Mutating a nanobody against a DUF1499 domain-containing protein

The target was a DUF1499 domain-containing protein from Gemmatimonadota: MVARGFWEALTQNSAQTQENAEDPRLRGRTYVVPFARVWDEIVSMIESHQRWRLIRADEATGLIHAEATARVFRFVDDLRVKVKLDSNALTRVDMWSASRARRGDLGSNARRIARFCRELDRRLGIQS

The starting nanobody, numbered sequentially along its chain, was: QVQLQESGGGLVQAGGSLRLSCAASGNIFSIYLTGWYRQAPGKEREFVAGIYRDGSTFYADSVKGRFTISRDNAKNTVYLQMNSLKPEDTAVYYCAVIQNVRATNTPEYDYWGQGTQVTVSS

Modelled complex:
């Protein structure tokens, strides 16, 4: 039986994080770092990225929306980030990344999430 | 290498106030997060309030507006001011610390105090 995640990566045009995701790259992050620090780093990462454009950042709801332009053919994808305090009041980061094209993304949205999370770890001083 | 000592617990009537203290000694400069937890009989330990090294604070929904966490760096002591106390606040209150910034799905506090009993009578 081929794992569901493999075939979804070949045919789906989106990826999202969940704590219990089978793919470790898609489990999101919980940080022992203040909400404001994590929020500011995420906004800074998006604003500093050459191919991304910040559409909306609403700190009160913890929601961020950005557009990402692919390196080839300039396809535009959506990136959505949610930053919230969990039940232990630690900073939880979840993400959703989706292609606007109507065909499969060849795993690019999952890879974008994974790269984003690794870079966020690095900016917060966490070895990953 | 960090020792924590809670104090300030006791018996108080509903609507009353108490201030808990968590005095830290040892390798205190590595402390990044100090938190208060509580455990009532027959229940799981639950988060109450926390304060980061940079002074930012956060609270459980059940205590927001009633409890205030603060720190006195000269005394290496973290305080929990508990106002408008309710019988459901009755528990043993523990302070705990995390050293070092980290990402984890299951954070483990590095050191815990012994706990102090808070009892709120109706």
């Amino acid at each position: 039986m081929v794992a569901r995640g493999f075939w979804e990566a070949l045919t789906q045009n989106s990826a999202q994080t969940q704590e219990n995701a089978e793919d470790p790259r898609l489990r999101g992050r919980t940080y022992v770092v203040p909400f404001a620090r994590v929020w500011d780093e995420i906004v800074s990462m998006i604003e500093s990225h050459q191919r991304w454009r910040l559409i909306r950042a609403d700190e009160a709801t913890g929601l961020i929306h950005a557009e990402a332009t692919a390196r080839v053919f300039r396809f535009v994808d959506d990136l959505r980030v949610k930053v919230k305090l969990d039940s232990n009041a630690l900073t939880r980061v979840d993400m959703w990344s989706a292609s606007r094209a109507r065909r499969g993304d060849l795993g690019s949205n999952a890879r974008r999430i994974a790269r984003f999370c690794r870079e966020l770890d690095r900016r917060l001083g966490i070895q990953s | 290498q960090v020792q924590l000592q809670e104090s300030g617990g006791g018996l108080v009537q509903a609507g009353g106030s108490l201030r808990l203290s968590c005095a830290a000694s040892g390798n205190i400069f590595s402390i990044y997060l100090t938190g208060w937890y509580r455990q009532a009989p027959g229940k799981e330990r639950e988060f109450v309030a926390g304060i980061y090294r940079d002074g930012s604070t956060f609270y459980a929904d059940s205590v927001k507006g009633r409890f205030t966490i603060s720190r006195d760096n000269a005394k290496n002591t973290v305080y929990l001011q508990m106002n408008s106390l309710k019988p459901e606040d009755t528990a043993v209150y523990y302070c705990a610390v995390i050293q070092n910034v980290r990402a984890t799905n299951t954070p483990e506090y590095d050191y815990w105090g012994q706990g102090t009993q808070v009892t709120v009578s109706s």

All structures and effects described here came from computation rather than from experiment.

The first mutant changed N to G at position 100, in the nanobody's CDR3. Predicted binding was essentially unchanged. Neither residue kept a lasting contact with the target, so the asparagine side chain appeared dispensable. The starting design remained the baseline.

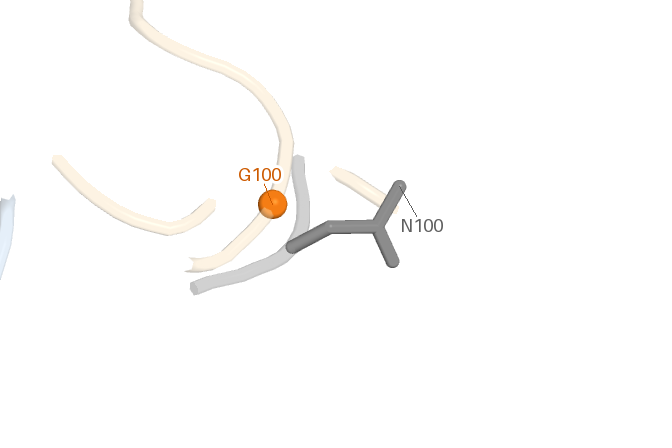
N to G at position 100, with no target residue near enough to draw; in the close-ups, old side chains are gray, new ones orange and target residues blue. The close-ups each come from a single predicted structure, whose polar contacts are dashed; the discussion ignores those that don't recur across predictions.

Changing F to K at position 58, in CDR2, made predicted binding weaker. F58 had rested against target residues L85 and A89, and the lysine mutant could not be placed reliably on the target. A positive charge may have been unwelcome beside this nonpolar patch.

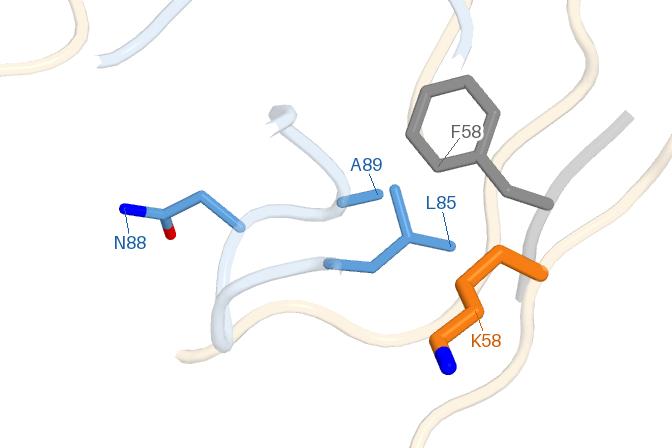
F to K at position 58, near target L85, N88 and A89.

With F to E at position 58, the predicted effect was neutral. E58 still lay against target L85 and A89, presumably through the hydrocarbon part of its side chain, and the nanobody's Y37 gained contact with target N88. An aromatic ring was therefore not essential here, though the contacts did not explain why glutamate fared better than lysine. The baseline kept F58.

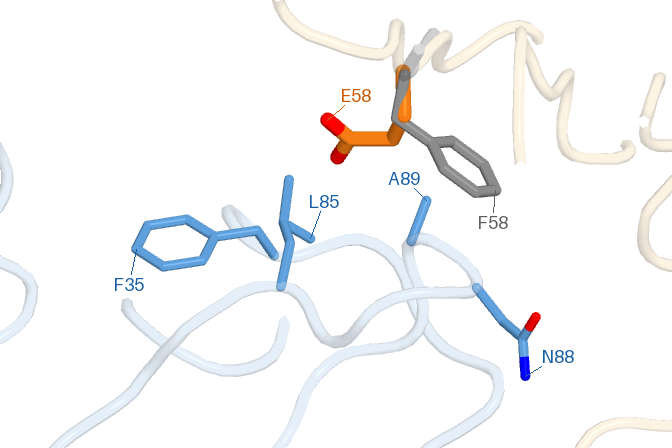
F to E at position 58, near target F35, L85, N88 and A89.

The next mutant replaced Y with R at position 52, also in CDR2. Predicted binding was much weaker. Y52 had covered the target loop formed by V32, V33 and P34 and made a hydrogen bond to the backbone of V33. With arginine, no dependable binding mode emerged, suggesting that a flexible, charged side chain was a poor substitute for a flat ring on this hydrophobic loop.

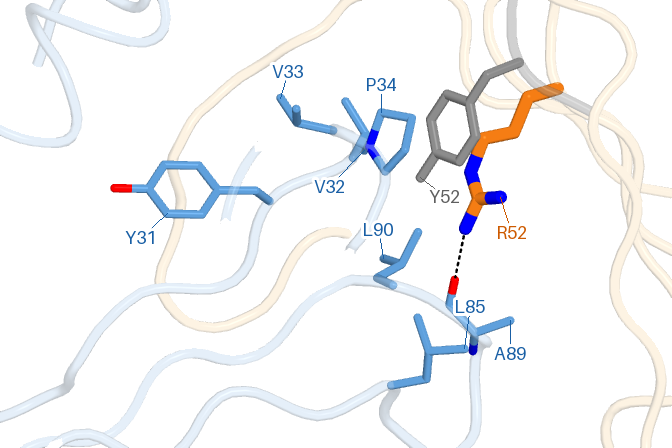
Y to R at position 52, with target residues including V32, V33, P34 and A89.

For R to F at position 102, in CDR3, the predicted effect was strongly negative. R102 had leaned on target V32 and formed a backbone-to-backbone hydrogen bond with it, whereas the mutant's position on the target was uncertain. Phenylalanine has the same backbone groups, so that bond alone did not explain the result. The new side chain may have disturbed the loop shape that presented them.

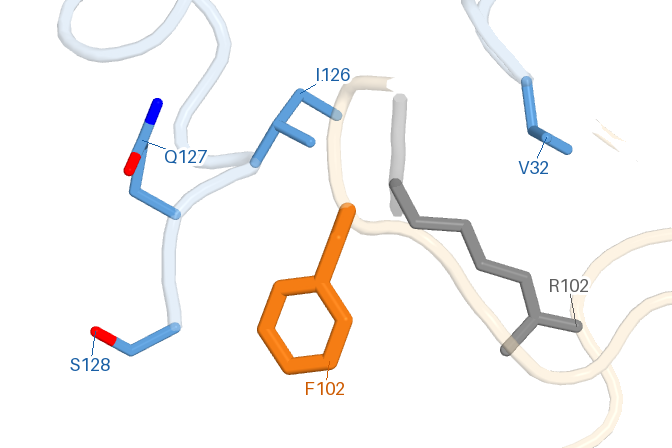
R to F at position 102, near target V32, I126, Q127 and S128.

Two CDR3 mutations were then combined, N to G at position 100 and A to Y at position 103. Predicted binding became stronger. A103 had touched target Y31 and I126, and Y103 kept both while extending to R29 and D121. Tyrosine suits such a mixed surface, offering a ring to nonpolar neighbors and a hydroxyl compatible with charged ones. G100 only grazed target V32 and had been neutral alone, so the gain probably came from Y103.

Elsewhere, the nanobody's F47 reached target S87 and its Y52 formed a hydrogen bond to the backbone of target A89, while R102 and P107 lost their packing against target V32 and L90, respectively. This mutant became the baseline, with both mutations carried forward.

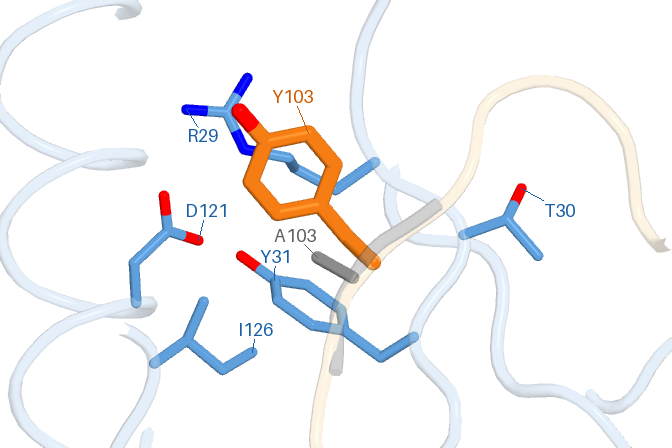
A to Y at position 103, near target R29, T30, Y31, D121 and I126.

Pairing F to G at position 58 with R to S at position 102 left predicted binding far weaker. Glycine removed the side chain that had met target L85 and A89, and serine replaced the residue whose backbone bonded to target V32. No reliable complex was obtained, and the loss could not be divided between the two mutations.

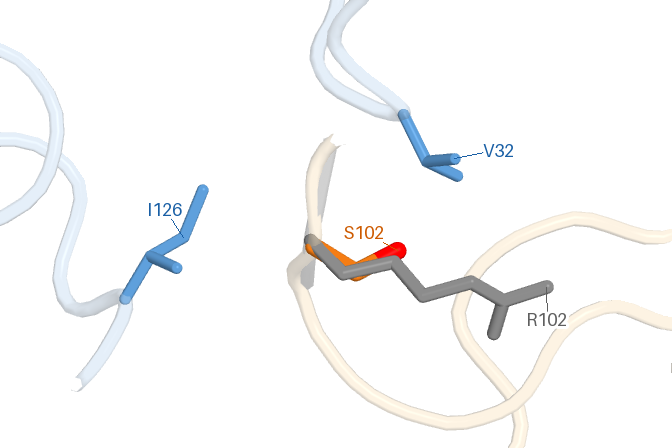
R to S at position 102, near target V32 and I126.

Another mutant carried G to D at position 100 and Y to F at position 109, both in CDR3. The predicted effect was large and negative. Y109 had made a hydrogen bond to the backbone of target N88, and phenylalanine lacks the hydroxyl that probably supplied it. Aspartate added a charge where G100 had skimmed the hydrophobic target V32. Either could have contributed, since the mutant had no well-defined placement to examine.

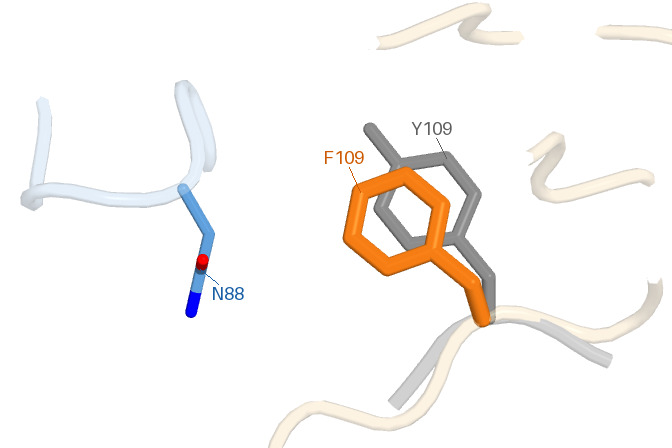
Y to F at position 109, beside target N88.

Y to R at position 52 was next combined with I to T at position 98, in CDR3. Predicted binding was much weaker, and the arrangement of the complex was unresolved. Both original residues had packed against target V32, and both replacements were more polar. Arginine had already been damaging alone, so little could be learned about threonine.

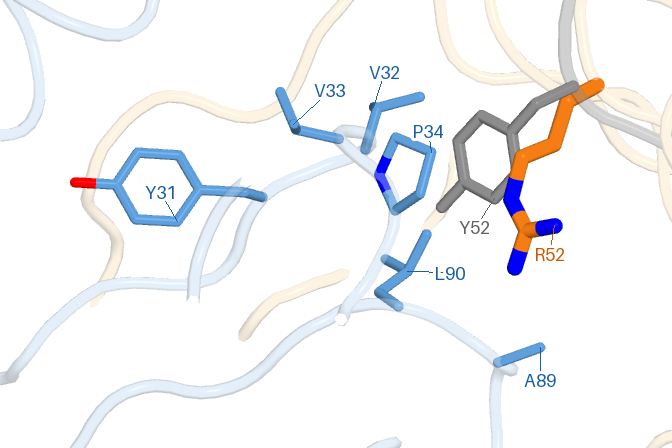
Y to R at position 52, with target residues including V32, V33, P34 and A89.

Changing E to D at position 108, in CDR3, made no appreciable difference to predicted binding. The mutation shortened the side chain while keeping its charge, and neither residue engaged the target consistently. The baseline retained E108.

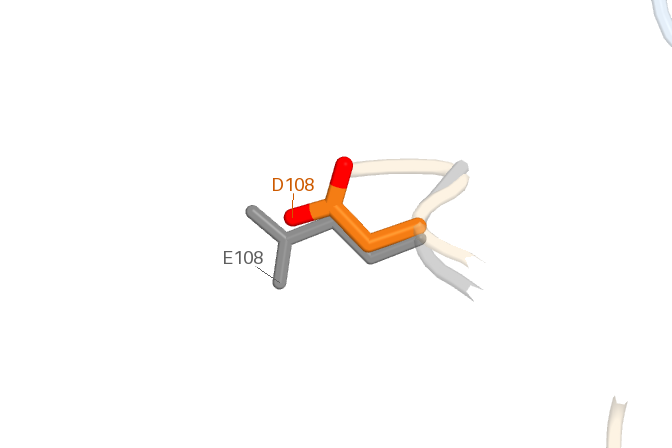
E to D at position 108, with no target residue near enough to draw.

The mutation of Y to F at position 52 had a negative predicted effect. The ring still covered target V32, V33 and P34, but the hydrogen bond to the backbone of target A89 disappeared. A new contact between the nanobody's Y37 and target N88 did not make up the difference. Because these side chains differ only by a hydroxyl, Y52 appeared to contribute through hydrogen bonding as well as packing.

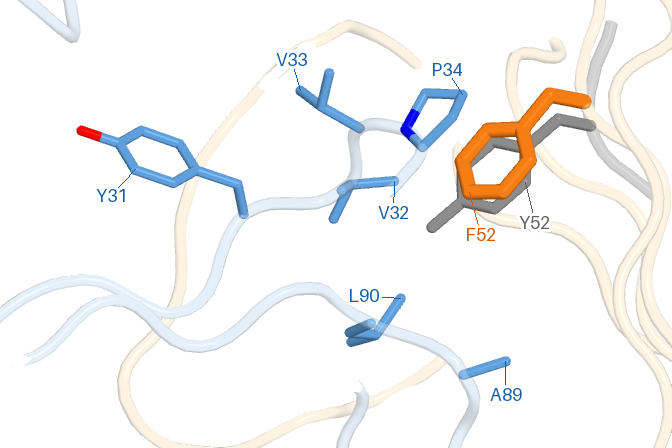
Y to F at position 52, with target residues including V32, V33, P34 and A89.

The mutation of F to Y at position 58 had a positive predicted effect. Y58 preserved the contacts with target L85 and A89, added packing against P34 and F35, and formed a hydrogen bond to the backbone of F35. The hydroxyl probably gave the ring a polar anchor at the edge of a nonpolar patch. This mutant became the baseline, now carrying G100, Y103 and Y58.

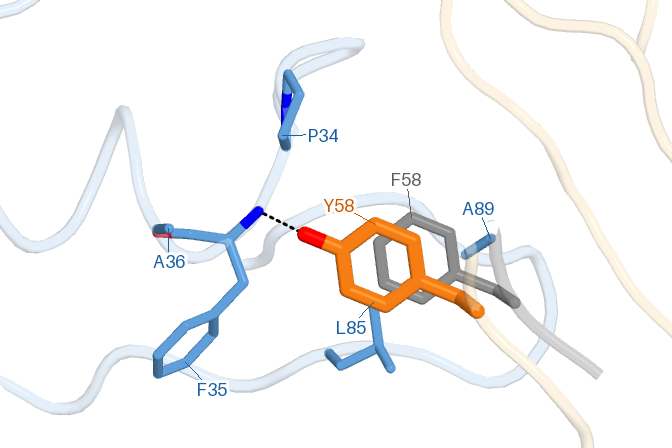
F to Y at position 58, near target P34, F35, A36, L85 and A89.

When Y was changed to S at position 103, predicted binding became far weaker. Serine touched target Y31 and I126 but fell short of R29 and D121, much as alanine had. The surrounding contacts also reverted: the nanobody's R102 and P107 regained target V32 and L90, and its F47 lost target S87. A hydroxyl on a short side chain was evidently not enough, which supported the inference that the size and reach of tyrosine mattered.

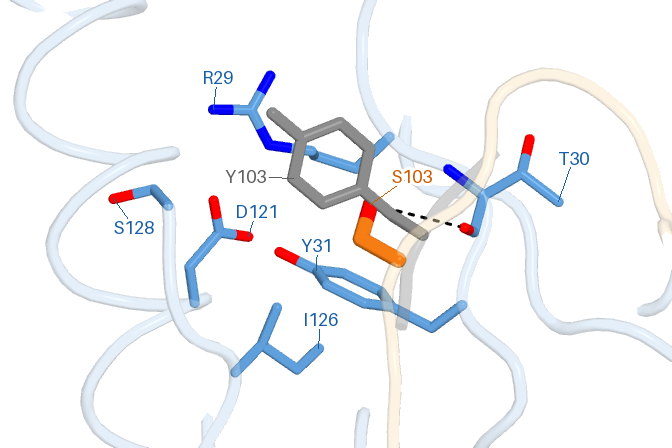
Y to S at position 103, with target residues including R29, Y31, D121 and I126.

A mutant with Y to W at position 52 and R to F at position 102 showed much weaker predicted binding. In the baseline, Y52 made hydrogen bonds to the backbones of target V33 and A89, and R102 paired with the backbone of target V32. The mutant could not be positioned with any certainty. Tryptophan is bulkier than tyrosine and lacks its hydroxyl, but F102 had already been harmful alone, so the effect of W52 remained unknown.

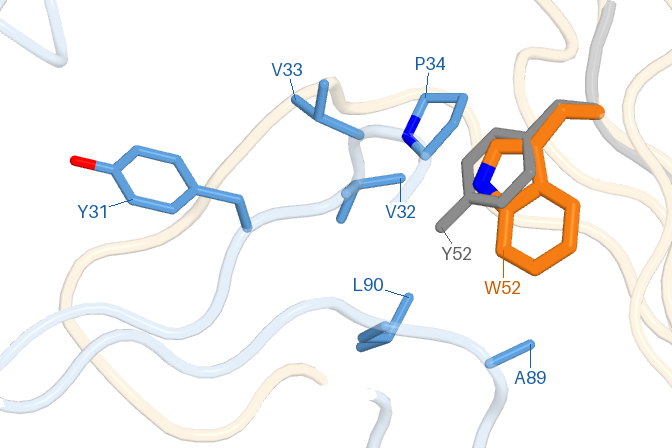
Y to W at position 52, laid onto the baseline's pose, with target residues including V32, V33, P34 and A89.

Within CDR3, I to P at position 98 was joined with G to L at position 100. The predicted effect was strongly negative, with no credible binding mode. I98 had packed against target V32, and G100 had brushed the same residue. Proline restricts the backbone and leucine adds bulk where there had been none, so either might have distorted the loop.

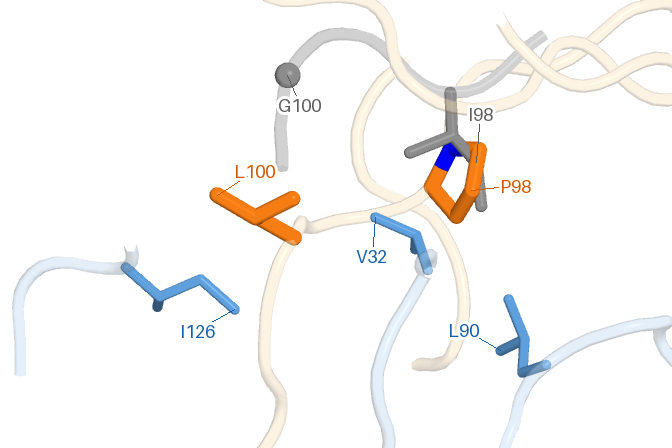
I to P at position 98 and G to L at position 100, near target V32, L90 and I126.

Replacing V with L at position 101, in CDR3, gave stronger predicted binding. V101 had contacted target I126, and L101 reached both I126 and the neighboring G125. The longer hydrophobic side chain probably fitted more fully against this loop, where glycine leaves the backbone accessible. The gain came despite the nanobody's Y32, in CDR1, losing contact with target V32 and P34. L101 joined the baseline.

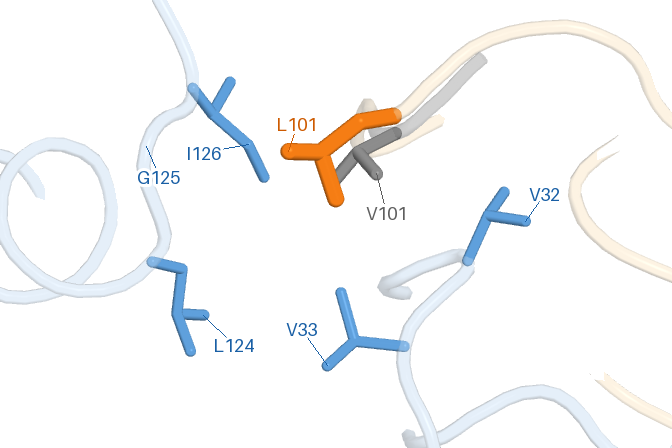
V to L at position 101, with target residues including L124, G125 and I126.

Combining L to M at position 33, in CDR1, with Y to I at position 103 made predicted binding far weaker. M33, like L33, only skimmed target V32, N88, A89 and L90. I103 kept contact with target R29 but lost Y31, D121 and I126. In addition, the nanobody's Y52 lost its hydrogen bond to target V33, Y58 lost target P34, and L101 lost target G125. These changes suggested that the shorter, branched isoleucine could not stand in for tyrosine, although neither mutation was tested alone. The baseline was kept.

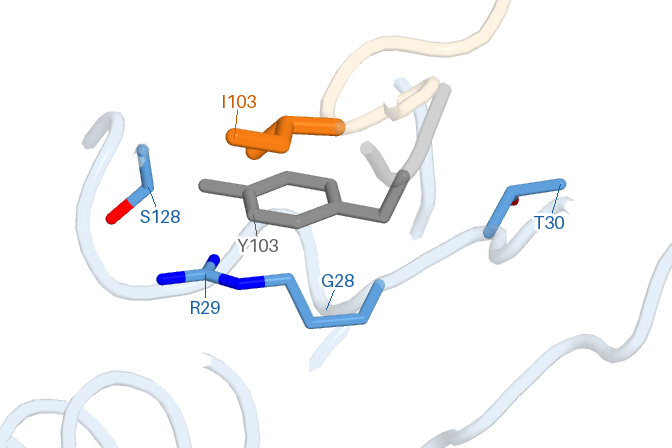
Y to I at position 103, with the baseline laid onto the mutant's pose, near target G28, R29, T30 and S128.

The best design overall carried F to Y at position 58, N to G at position 100, V to L at position 101 and A to Y at position 103. Its predicted binding was much stronger than that of the starting nanobody, and its interface was modelled with confidence. Its sequence was: QVQLQESGGGLVQAGGSLRLSCAASGNIFSIYLTGWYRQAPGKEREFVAGIYRDGSTYYADSVKGRFTISRDNAKNTVYLQMNSLKPEDTAVYYCAVIQGLRYTNTPEYDYWGQGTQVTVSS

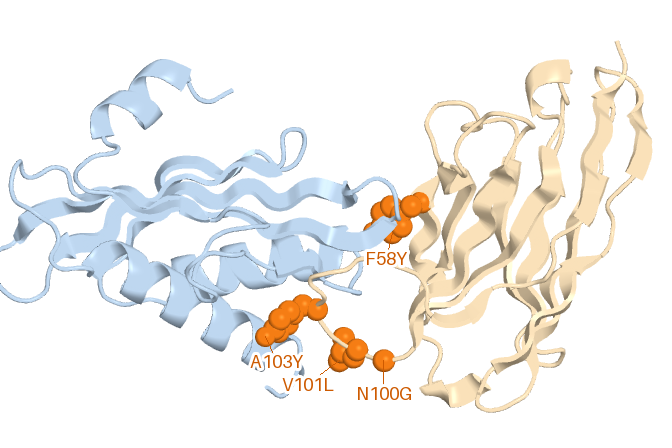
The whole final complex, with the target pale blue, the nanobody pale orange and the side chains that differ from the start as orange spheres.

The predictions favored a binder that covered the target's nonpolar patches while making hydrogen bonds to its exposed backbone. Tyrosine was preferred at binder positions 52 and 58, where it did both around the target segment from V32 to F35 and the nearby L85 and A89. Position 103 favored a large side chain, again tyrosine, that spanned target R29, Y31, D121 and I126, and position 101 favored leucine against target G125 and I126. In support, the binder's R102 and T104 paired with the backbones of target V32 and T30, I98 packed on target V32 and L90, and Y37, F47 and Y109 engaged the target loop around N88.

Binder positions 100 and 108 tolerated glycine and aspartate, respectively, with no predicted gain from either alone. The predictions argued against arginine or phenylalanine at position 52, lysine at 58, phenylalanine at 102 and a small side chain at 103. Mutations at positions 33, 98 and 109 were seen only in unfavorable pairs, so the original residues remained the safer choice there.